Mutating a minibinder against a Cytophagales PIN domain protein

The target was a PIN domain-containing protein from Cytophagales. Its site was mostly helical, combining a hydrophobic patch with tyrosines and many basic side chains.

Target sequence: MPSRRTIRVVLDANWFISACLSRKSRRTVYYHVLRNKRIRAYYSPELIDEFDGVMSRPKFAKYIAPAQVARFRVLALLFMTKVTPAAIPATSRDAKDDYLLGICKASNADFLITGDDDLLTLGTFEQTVILSMGQFLQTLSLLE

Starting minibinder, 65 residues: QDFHDKIDEVQAAGLGEEAFKAKMYEVFKEKLKEHGVVLSKETTRENFEHFYAPHLLGNPEALDQ

Backbone model:
């Protein structure tokens, strides 16, 4: 039987936003993460609120119809697990992404996948390794 | 619990495509309620079969809709 080890991940909101704006990003998120049975992706309402806030901006309507955004949102939620972010210690770092670290703590995430330089510079948070999507996909291929 | 597991369970029943879609529509609605998604005209049986069921049946073009 295949490995039973579940890889727990969190994606930042920008990956879901990019998935709405780029066919390549959408296929990456969907096939390599959401549909990958070895991976469990976690989210919180705060992540969805950030996604909704960005995608409601009128400038994005020229790239993707609102109905298509709504359908991708539903599709992504189907394959993710909802958590309530854990409290995390205050830091001097930009606090706008603290909820992501809260998701990581609440879910015991192995990886936080982000392009945010402040988070990438942090490198790790508790047991969570913070890395780019490219680094994650390379790591995933070595674990298979 | 996991939507992957639900897909596998329904697939293991060996249903024809129409019975698979009918069963998966009920699972789809249940999962949406778990995520706090309010059911609407966008989540009807017809829209499920048009926009979501192809993903479950492995159609790669569905992702661009």
């Amino acid at each position: 039987m295949p490995s039973r080890r579940t890889i727990r991940v969190v994606l930042d909101a920008n990956w879901f936003i990019s998935a709405c704006l780029s066919r390549k990003s959408r296929r990456t998120v969907y096939y390599h993460v959401l549909r990958n049975k070895r991976i469990r992706a976690y989210y919180s309402p705060e992540l969805i609120d950030e996604f909704d806030g960005v995608m409601s901006r009128p400038k994005f309507a020229k790239y993707i119809a609102p109905a298509q955004v709504a359908r991708f949102r539903v599709l992504a939620l189907l394959f993710m697990t909802k958590v309530t972010p854990a409290a995390i210690p205050a830091t001097s770092r930009d606090a706008k992404d603290d909820y992501l670290l809260g998701i990581c703590k609440a879910s015991n995430a192995d990886f936080l996948i982000t392009g945010d330089d402040d988070l990438l510079t942090l490198g790790t948070f508790e047991q969570t390794v913070i890395l780019s999507m490219g680094q994650f996909l390379q790591t995933l291929s070595l674990l298979e | 619990q996991d939507f992957h597991d639900k897909i596998d369970e329904v697939q293991a029943a060996g249903l024809g495509e129409e019975a698979f879609k009918a069963k998966m529509y009920e699972v789809f609605k249940e999962k949406l309620k778990e995520h706090g998604v309010v059911l609407s005209k966008e989540t009807t049986r017809e829209n499920f079969e048009h926009f979501y069921a192809p993903h479950l049946l492995g159609n790669p073009e569905a992702l661009d809709q």

All structures and outcomes here are computational predictions, not experimental measurements.

In the starting model, binder F3, I7, F28 and L32 covered the patch formed by target V74, L78 and F79, while binder H35 hydrogen-bonded to target Y43. Binder D2 and D8 paired with target R40 and K37, and binder D64 with target R23 and R26. Each mutant was built on and compared with the working design, meaning the best one so far.

The first mutant changed K to L at position 6, H to N at 35, T to E at 43 and E to A at 46. The modelled interaction got much weaker, and the starting design stayed. Only position 35, in helix 2, had steady target contacts. Asparagine kept the hydrogen bond to target Y43 but lost the packing against that ring and the bond to the target L77 backbone, which may explain the drop.

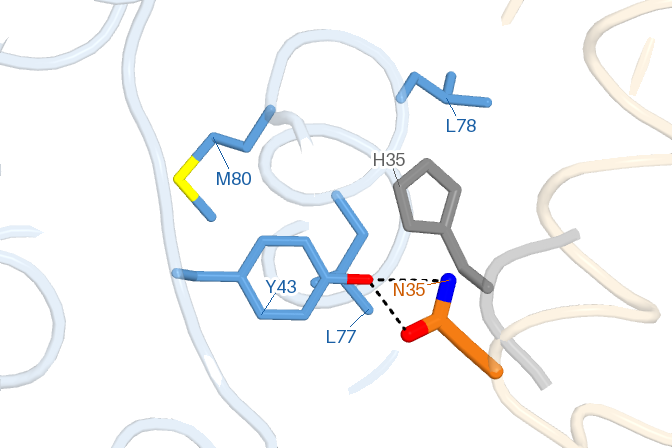
H to N at position 35 near target Y43 and L77, with the old side chain gray, the new one orange and target residues blue. These views use one predicted model apiece and draw its polar contacts as dashes; the discussion ignores those that don't recur across predictions.

Next came D to H at position 2, Y to F at 25 and N to H at 47. This set was expected to help and became the working design. Binder H2 traded a salt bridge with target R40 for packing against R40 and F79, plus a hydrogen bond to the F79 backbone. A polar ring may suit that mixed surface, although its effect was not isolated. Binder H47 only grazed target R71, and position 25 made no lasting contact.

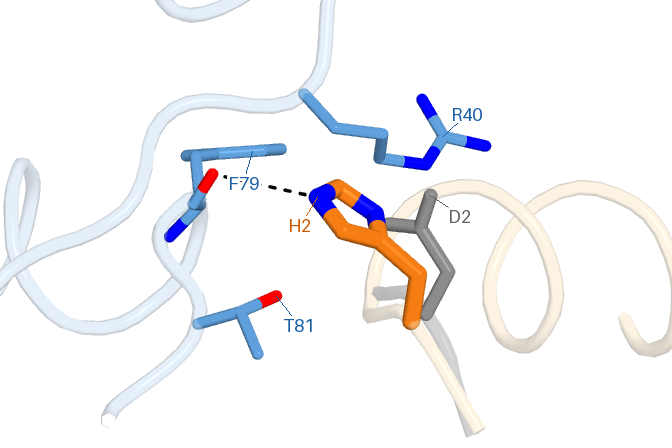
D to H at position 2, beside target R40, F79 and T81.

Changing H to L at position 4, K to Q at 31, V to I at 37 and P to E at 60 was expected to hurt, so none was kept. Positions 4 and 31 retained their neighbours, while binder I37 settled against target L77 and binder E60 against target R27 and Y31. Losses elsewhere may have outweighed this: binder H35 stopped packing against target L77, and binder L63 lost its backbone bond to target R26 and its contact with R27.

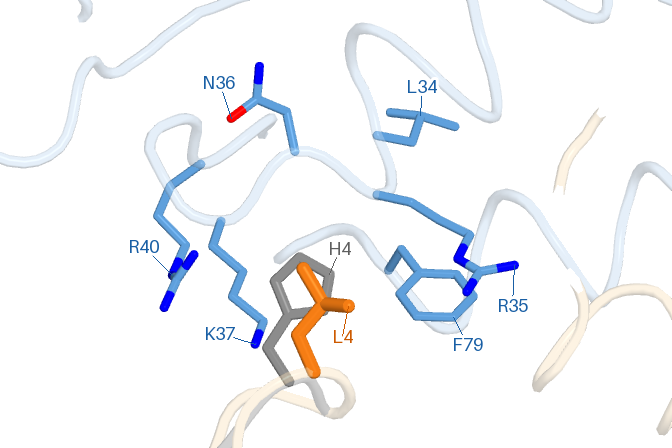
H to L at position 4, among target R35, K37 and F79.

With E to A at positions 18 and 30 and F to M at 51, the modelled interaction got much weaker, and the mutant was dropped. Neither glutamate had a steady target partner, and methionine lay against target R71 as the ring had. Binder L63 came off target R27 and binder Q65 lost its backbone bond to R71, but these contacts hardly explain so large a loss.

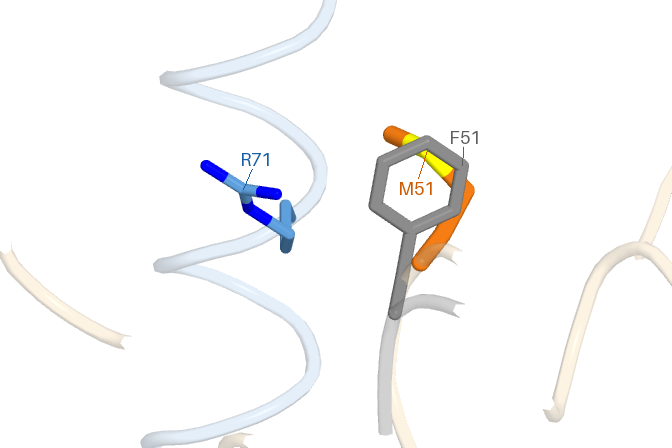
F to M at position 51, next to target R71.

Another mutant combined D to K at position 5, F to I at 28, F to N at 51 and L to E at 56. It was expected to hurt badly and was set aside. No reliable bound arrangement emerged, leaving its contacts unknown. It had removed the binder rings that covered target V74, L78 and R71 and put a positive charge near target R40, any of which could have contributed.

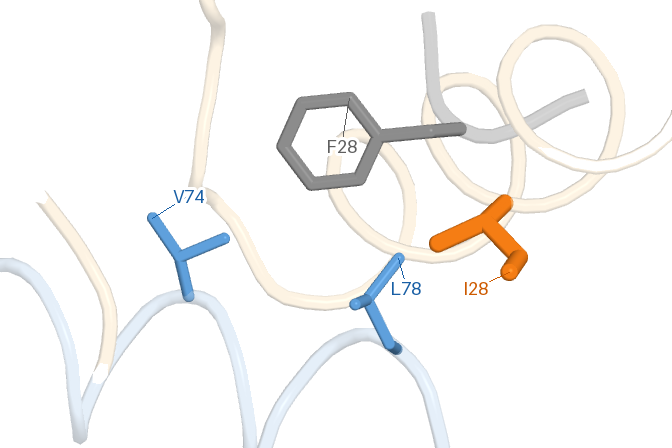
F to I at position 28, laid onto the earlier design's pose beside target V74 and L78.

F to Y at position 25, H to N at 35 and F to W at 51 made the modelled interaction far weaker, and the working design stood. Position 25 stayed clear of the target, and binder W51 still leaned on target R71. Binder N35 kept both hydrogen bonds this time but stopped packing against target L77. Histidine's bulk may therefore matter alongside its polarity.

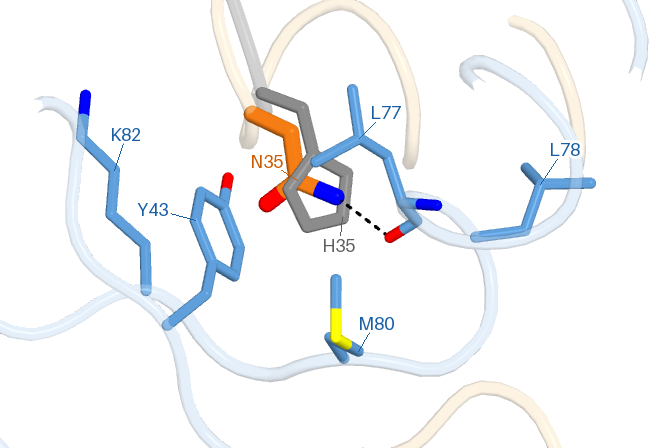
H to N at position 35, with target Y43, L77, L78 and M80.

The combination of Y to L at position 52, H to Y at 55 and D to Q at 64 was expected to hurt and was not retained. The binder shifted, bringing its L52 onto target L78 and its Y55 onto target F79. Position 55 lost its hydrogen bonds to target Y30 and R35. Neutral binder Q64 rested on target Y31, giving up salt bridges to R23 and R26 that had plausibly anchored helix 4.

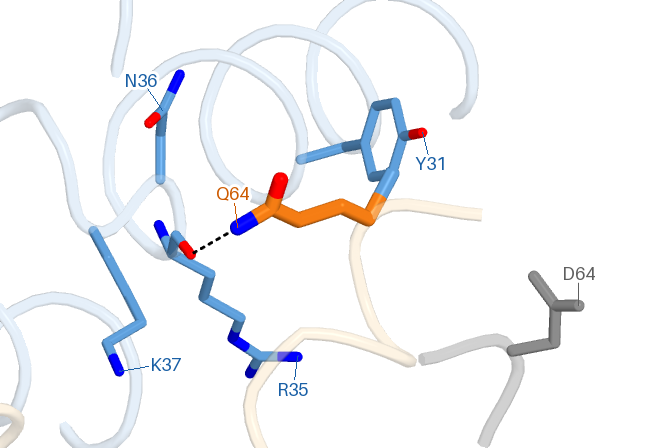
D to Q at position 64 near target Y31 and R35, with the old binder laid onto the new pose.

Mutating I to N at position 7, L to K at 32, Y to S at 52 and H to S at 55 greatly weakened the modelled interaction, and the set was discarded. This binder could not be placed with confidence. The old side chains had covered target V74, L75, L78 and F79, so small or charged replacements probably left too little hydrophobic surface to match.

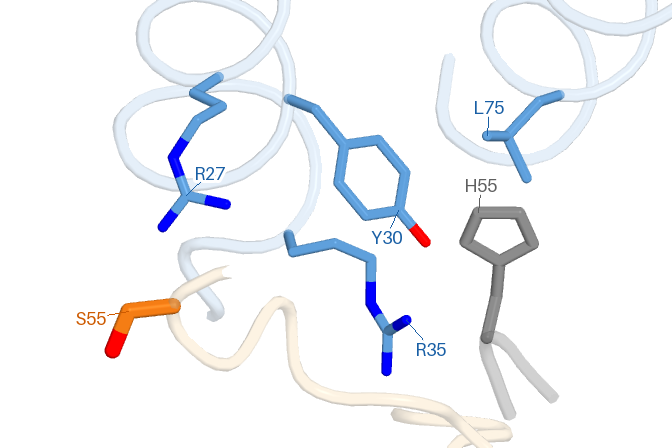
H to S at position 55, laid onto the earlier design's pose near target Y30, R35 and L75.

Then came H to M at position 35, L to Y at 63, D to R at 64 and Q to D at 65. These were expected to hurt considerably and went no further. Methionine touched target L77 and L78 but offered neither of histidine's hydrogen bonds. Binder Y63 packed only against target Y31, though its backbone bonded to R27. Binder R64 found no steady partner, consistent with repulsion from the arginines that aspartate had paired with.

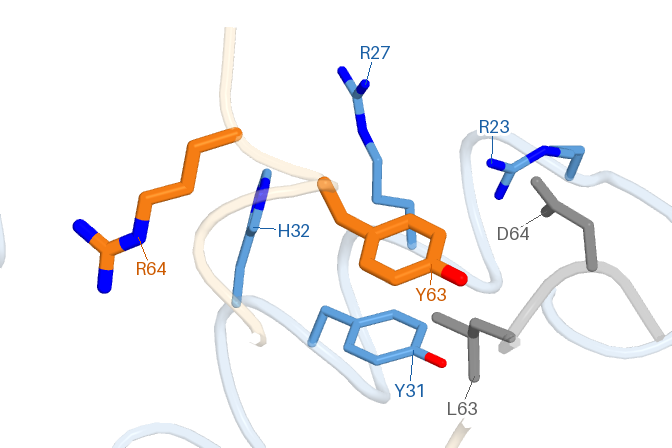
L to Y at position 63 and D to R at 64 near target R23, R27 and Y31, with the old binder laid onto the new pose.

For K to Q at position 31, F to M at 51 and P to E at 60, the modelled interaction got weaker, leaving the working design unchanged. Binder Q31 gained a hydrogen bond to the target L78 backbone, and binder E60 a salt bridge with target R27. However, binder M51 only brushed target R71, and binder L63 left R27. The new polar contacts apparently did not repay the lost packing.

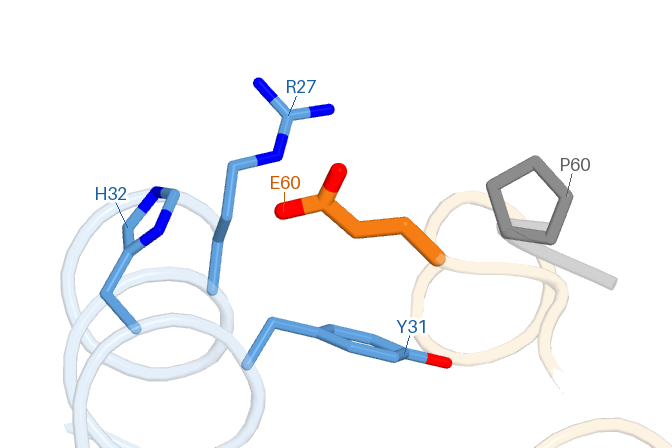
P to E at position 60, beside target R27, Y31 and H32.

At the binder's tail, L to W at position 63, D to Y at 64 and Q to G at 65 were expected to hurt and were left behind. Leucine had nestled among target R26, R27, Y30 and Y31, whereas tryptophan reached only Y30. Binder Y64 lay against target R27 and Y31 without the former salt bridges. Large rings seemed a poor substitute for a compact hydrophobe and an acid.

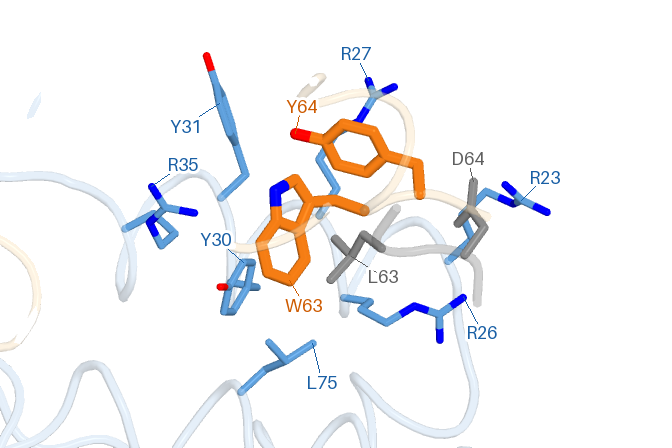
L to W at position 63 and D to Y at 64, with target R23, R26, R27, Y30 and Y31.

A mutant with H to Y at position 2, D to E at 5, H to F at 35 and L to E at 63 had a much weaker modelled interaction and was dropped. Binder Y2 lost the hold on target F79, and binder E63 only skimmed target Y31, while position 5 changed little. Binder F35 packed against target L77 and L78 without hydrogen bonds, suggesting that a ring alone was insufficient there.

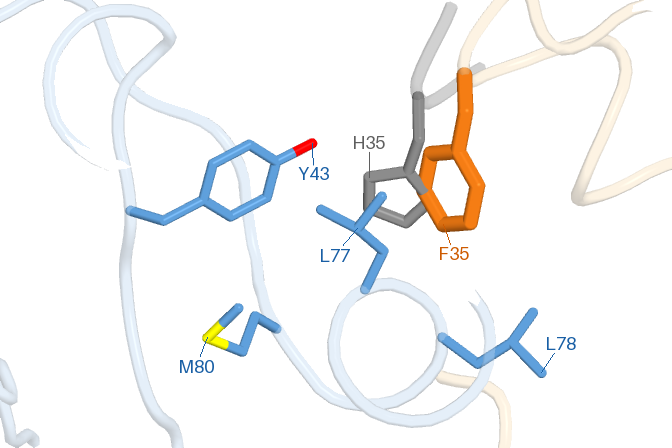
H to F at position 35, near target Y43, L77 and L78.

E to D at position 9, A to L at 13, P to V at 54 and P to E at 60 came next. The modelled interaction got much stronger, and all four entered the working design. Positions 9 and 13 had no steady target contacts. Binder V54 gained packing against target Y30, and the backbone of binder E60 bonded to target R27.

Helix 3 also rearranged its contacts. Binder H47 and H50 took over target R71 from binder F51 and Y52, and F51 now lay on target L78 and F79. Removing prolines may have freed the backbone to settle this way. No single mutation can take the credit, and E60 had already appeared in two discarded mutants.

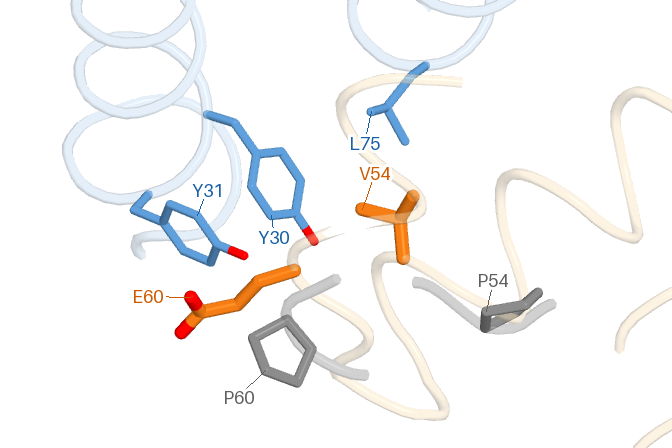
P to E at position 60 and P to V at 54, with target Y30, Y31 and L75.

On that background, H to S at position 35, V to W at 54 and L to K at 63 were expected to hurt badly and were not adopted. Serine was apparently too short to engage target Y43 and L77. Binder K63 bonded to target Y31 but no longer packed against R26 and R27, perhaps because of their like charge. Binder W54 added contact with target L75 without rescuing the set.

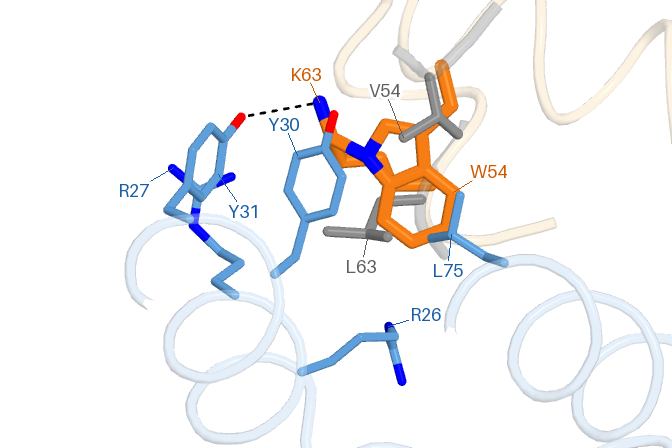
L to K at position 63 and V to W at 54, among target R26, R27, Y30, Y31 and L75.

After F to M at position 28, H to E at 55 and D to K at 64, the modelled interaction got weaker, so the working design stayed. Binder M28 kept target L78 but lost V74, while binder E55 gained a salt bridge with target R35. Binder K64 forfeited the bridges to target R23, R26 and R27 and put a positive charge close to R23, a likely cost.

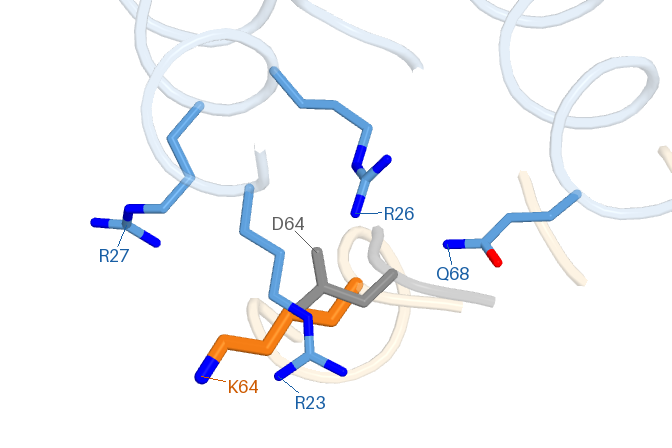
D to K at position 64, beside target R23, R26, R27 and Q68.

F to R at position 51, L to I at 63 and D to R at 64 were together expected to hurt severely and were discarded. The model gave no dependable placement. Judging from the old contacts, one arginine replaced a ring on hydrophobic target L78 and F79, and the other replaced an acid among target arginines. Both looked chemically mismatched, and isoleucine's share could not be separated.

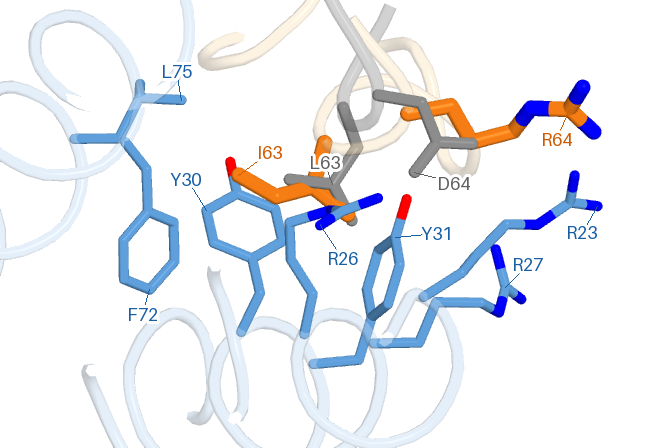
L to I at position 63 and D to R at 64, with target R23, R26, R27, Y30 and Y31.

Reverting H to D at position 2, H to N at 47 and V to P at 54, along with a new N to D at 59, made the modelled interaction much weaker. Nothing was carried forward. Binder D2 regained its bridge to target R40 but lost F79. Binder N47 let go of target A70, R71 and V74, and binder P54 of target Y30, while the new aspartate at 59 scarcely reached target Y31. This supported the earlier substitutions as a group.

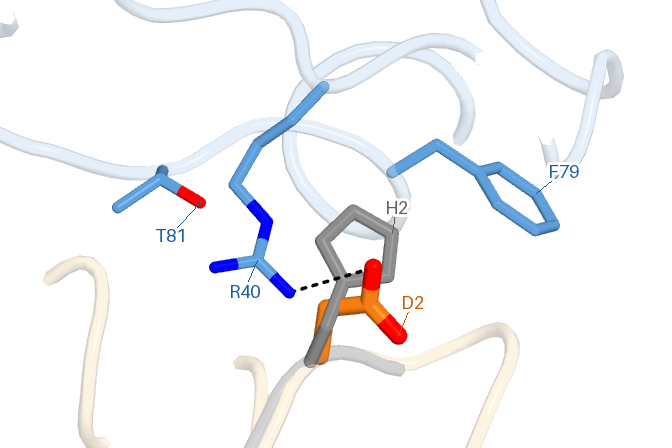
H to D at position 2, near target R40, F79 and T81.

Changing H to F at position 2, H to Y at 47 and V to E at 54 was expected to hurt greatly, and the working design remained. The new side chains still rested on parts of the same surfaces, but position 2 lost its packing and hydrogen bond with target F79, and position 47 its bond to the target A70 backbone. Histidine may fit both places because it can pack and bond at once, though the acid at 54 could also have contributed.

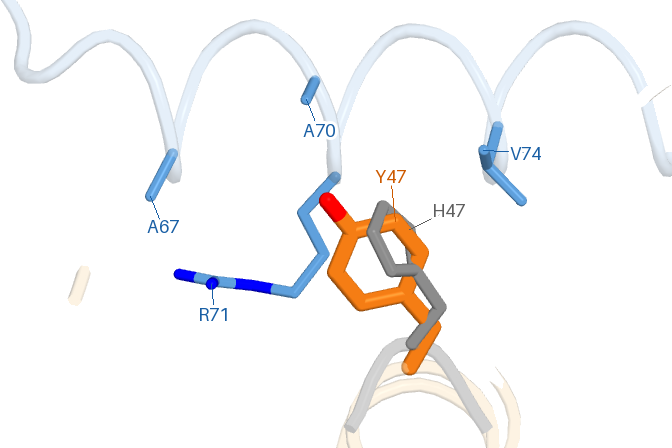
H to Y at position 47, alongside target A67, A70, R71 and V74.

The best design overall carried D to H at position 2, E to D at 9, A to L at 13, Y to F at 25, N to H at 47, P to V at 54 and P to E at 60. Its modelled interaction was much stronger than the starting design's, and its interface was predicted with confidence.

Final sequence: QHFHDKIDDVQALGLGEEAFKAKMFEVFKEKLKEHGVVLSKETTREHFEHFYAVHLLGNEEALDQ

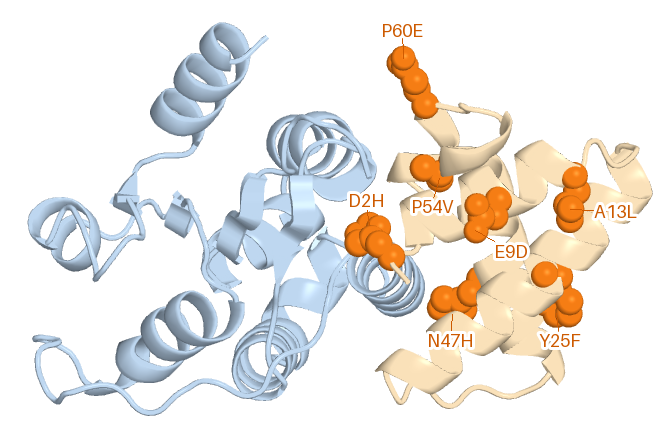
The whole final complex, with the target pale blue, the binder pale orange and side chains that differ from the start as orange spheres.

The predictions favored a binder that covered target V74, L78 and F79 with hydrophobic side chains at positions 3, 7, 28 and 51. Around that patch they favored histidines at binder positions 2, 35, 47 and 55, each combining packing with hydrogen bonding. Valine at binder position 54 and leucine at 63 suited the surface around target Y30. Acids at binder positions 5, 8 and especially 64 matched target R40, K37 and the R23, R26 and R27 cluster, respectively.

Because mutations came in groups, these preferences remain inferences. The predictions argued against replacing binder H35 or L63, putting a neutral or positive residue at 64, and turning the side chains over the hydrophobic patch polar or charged.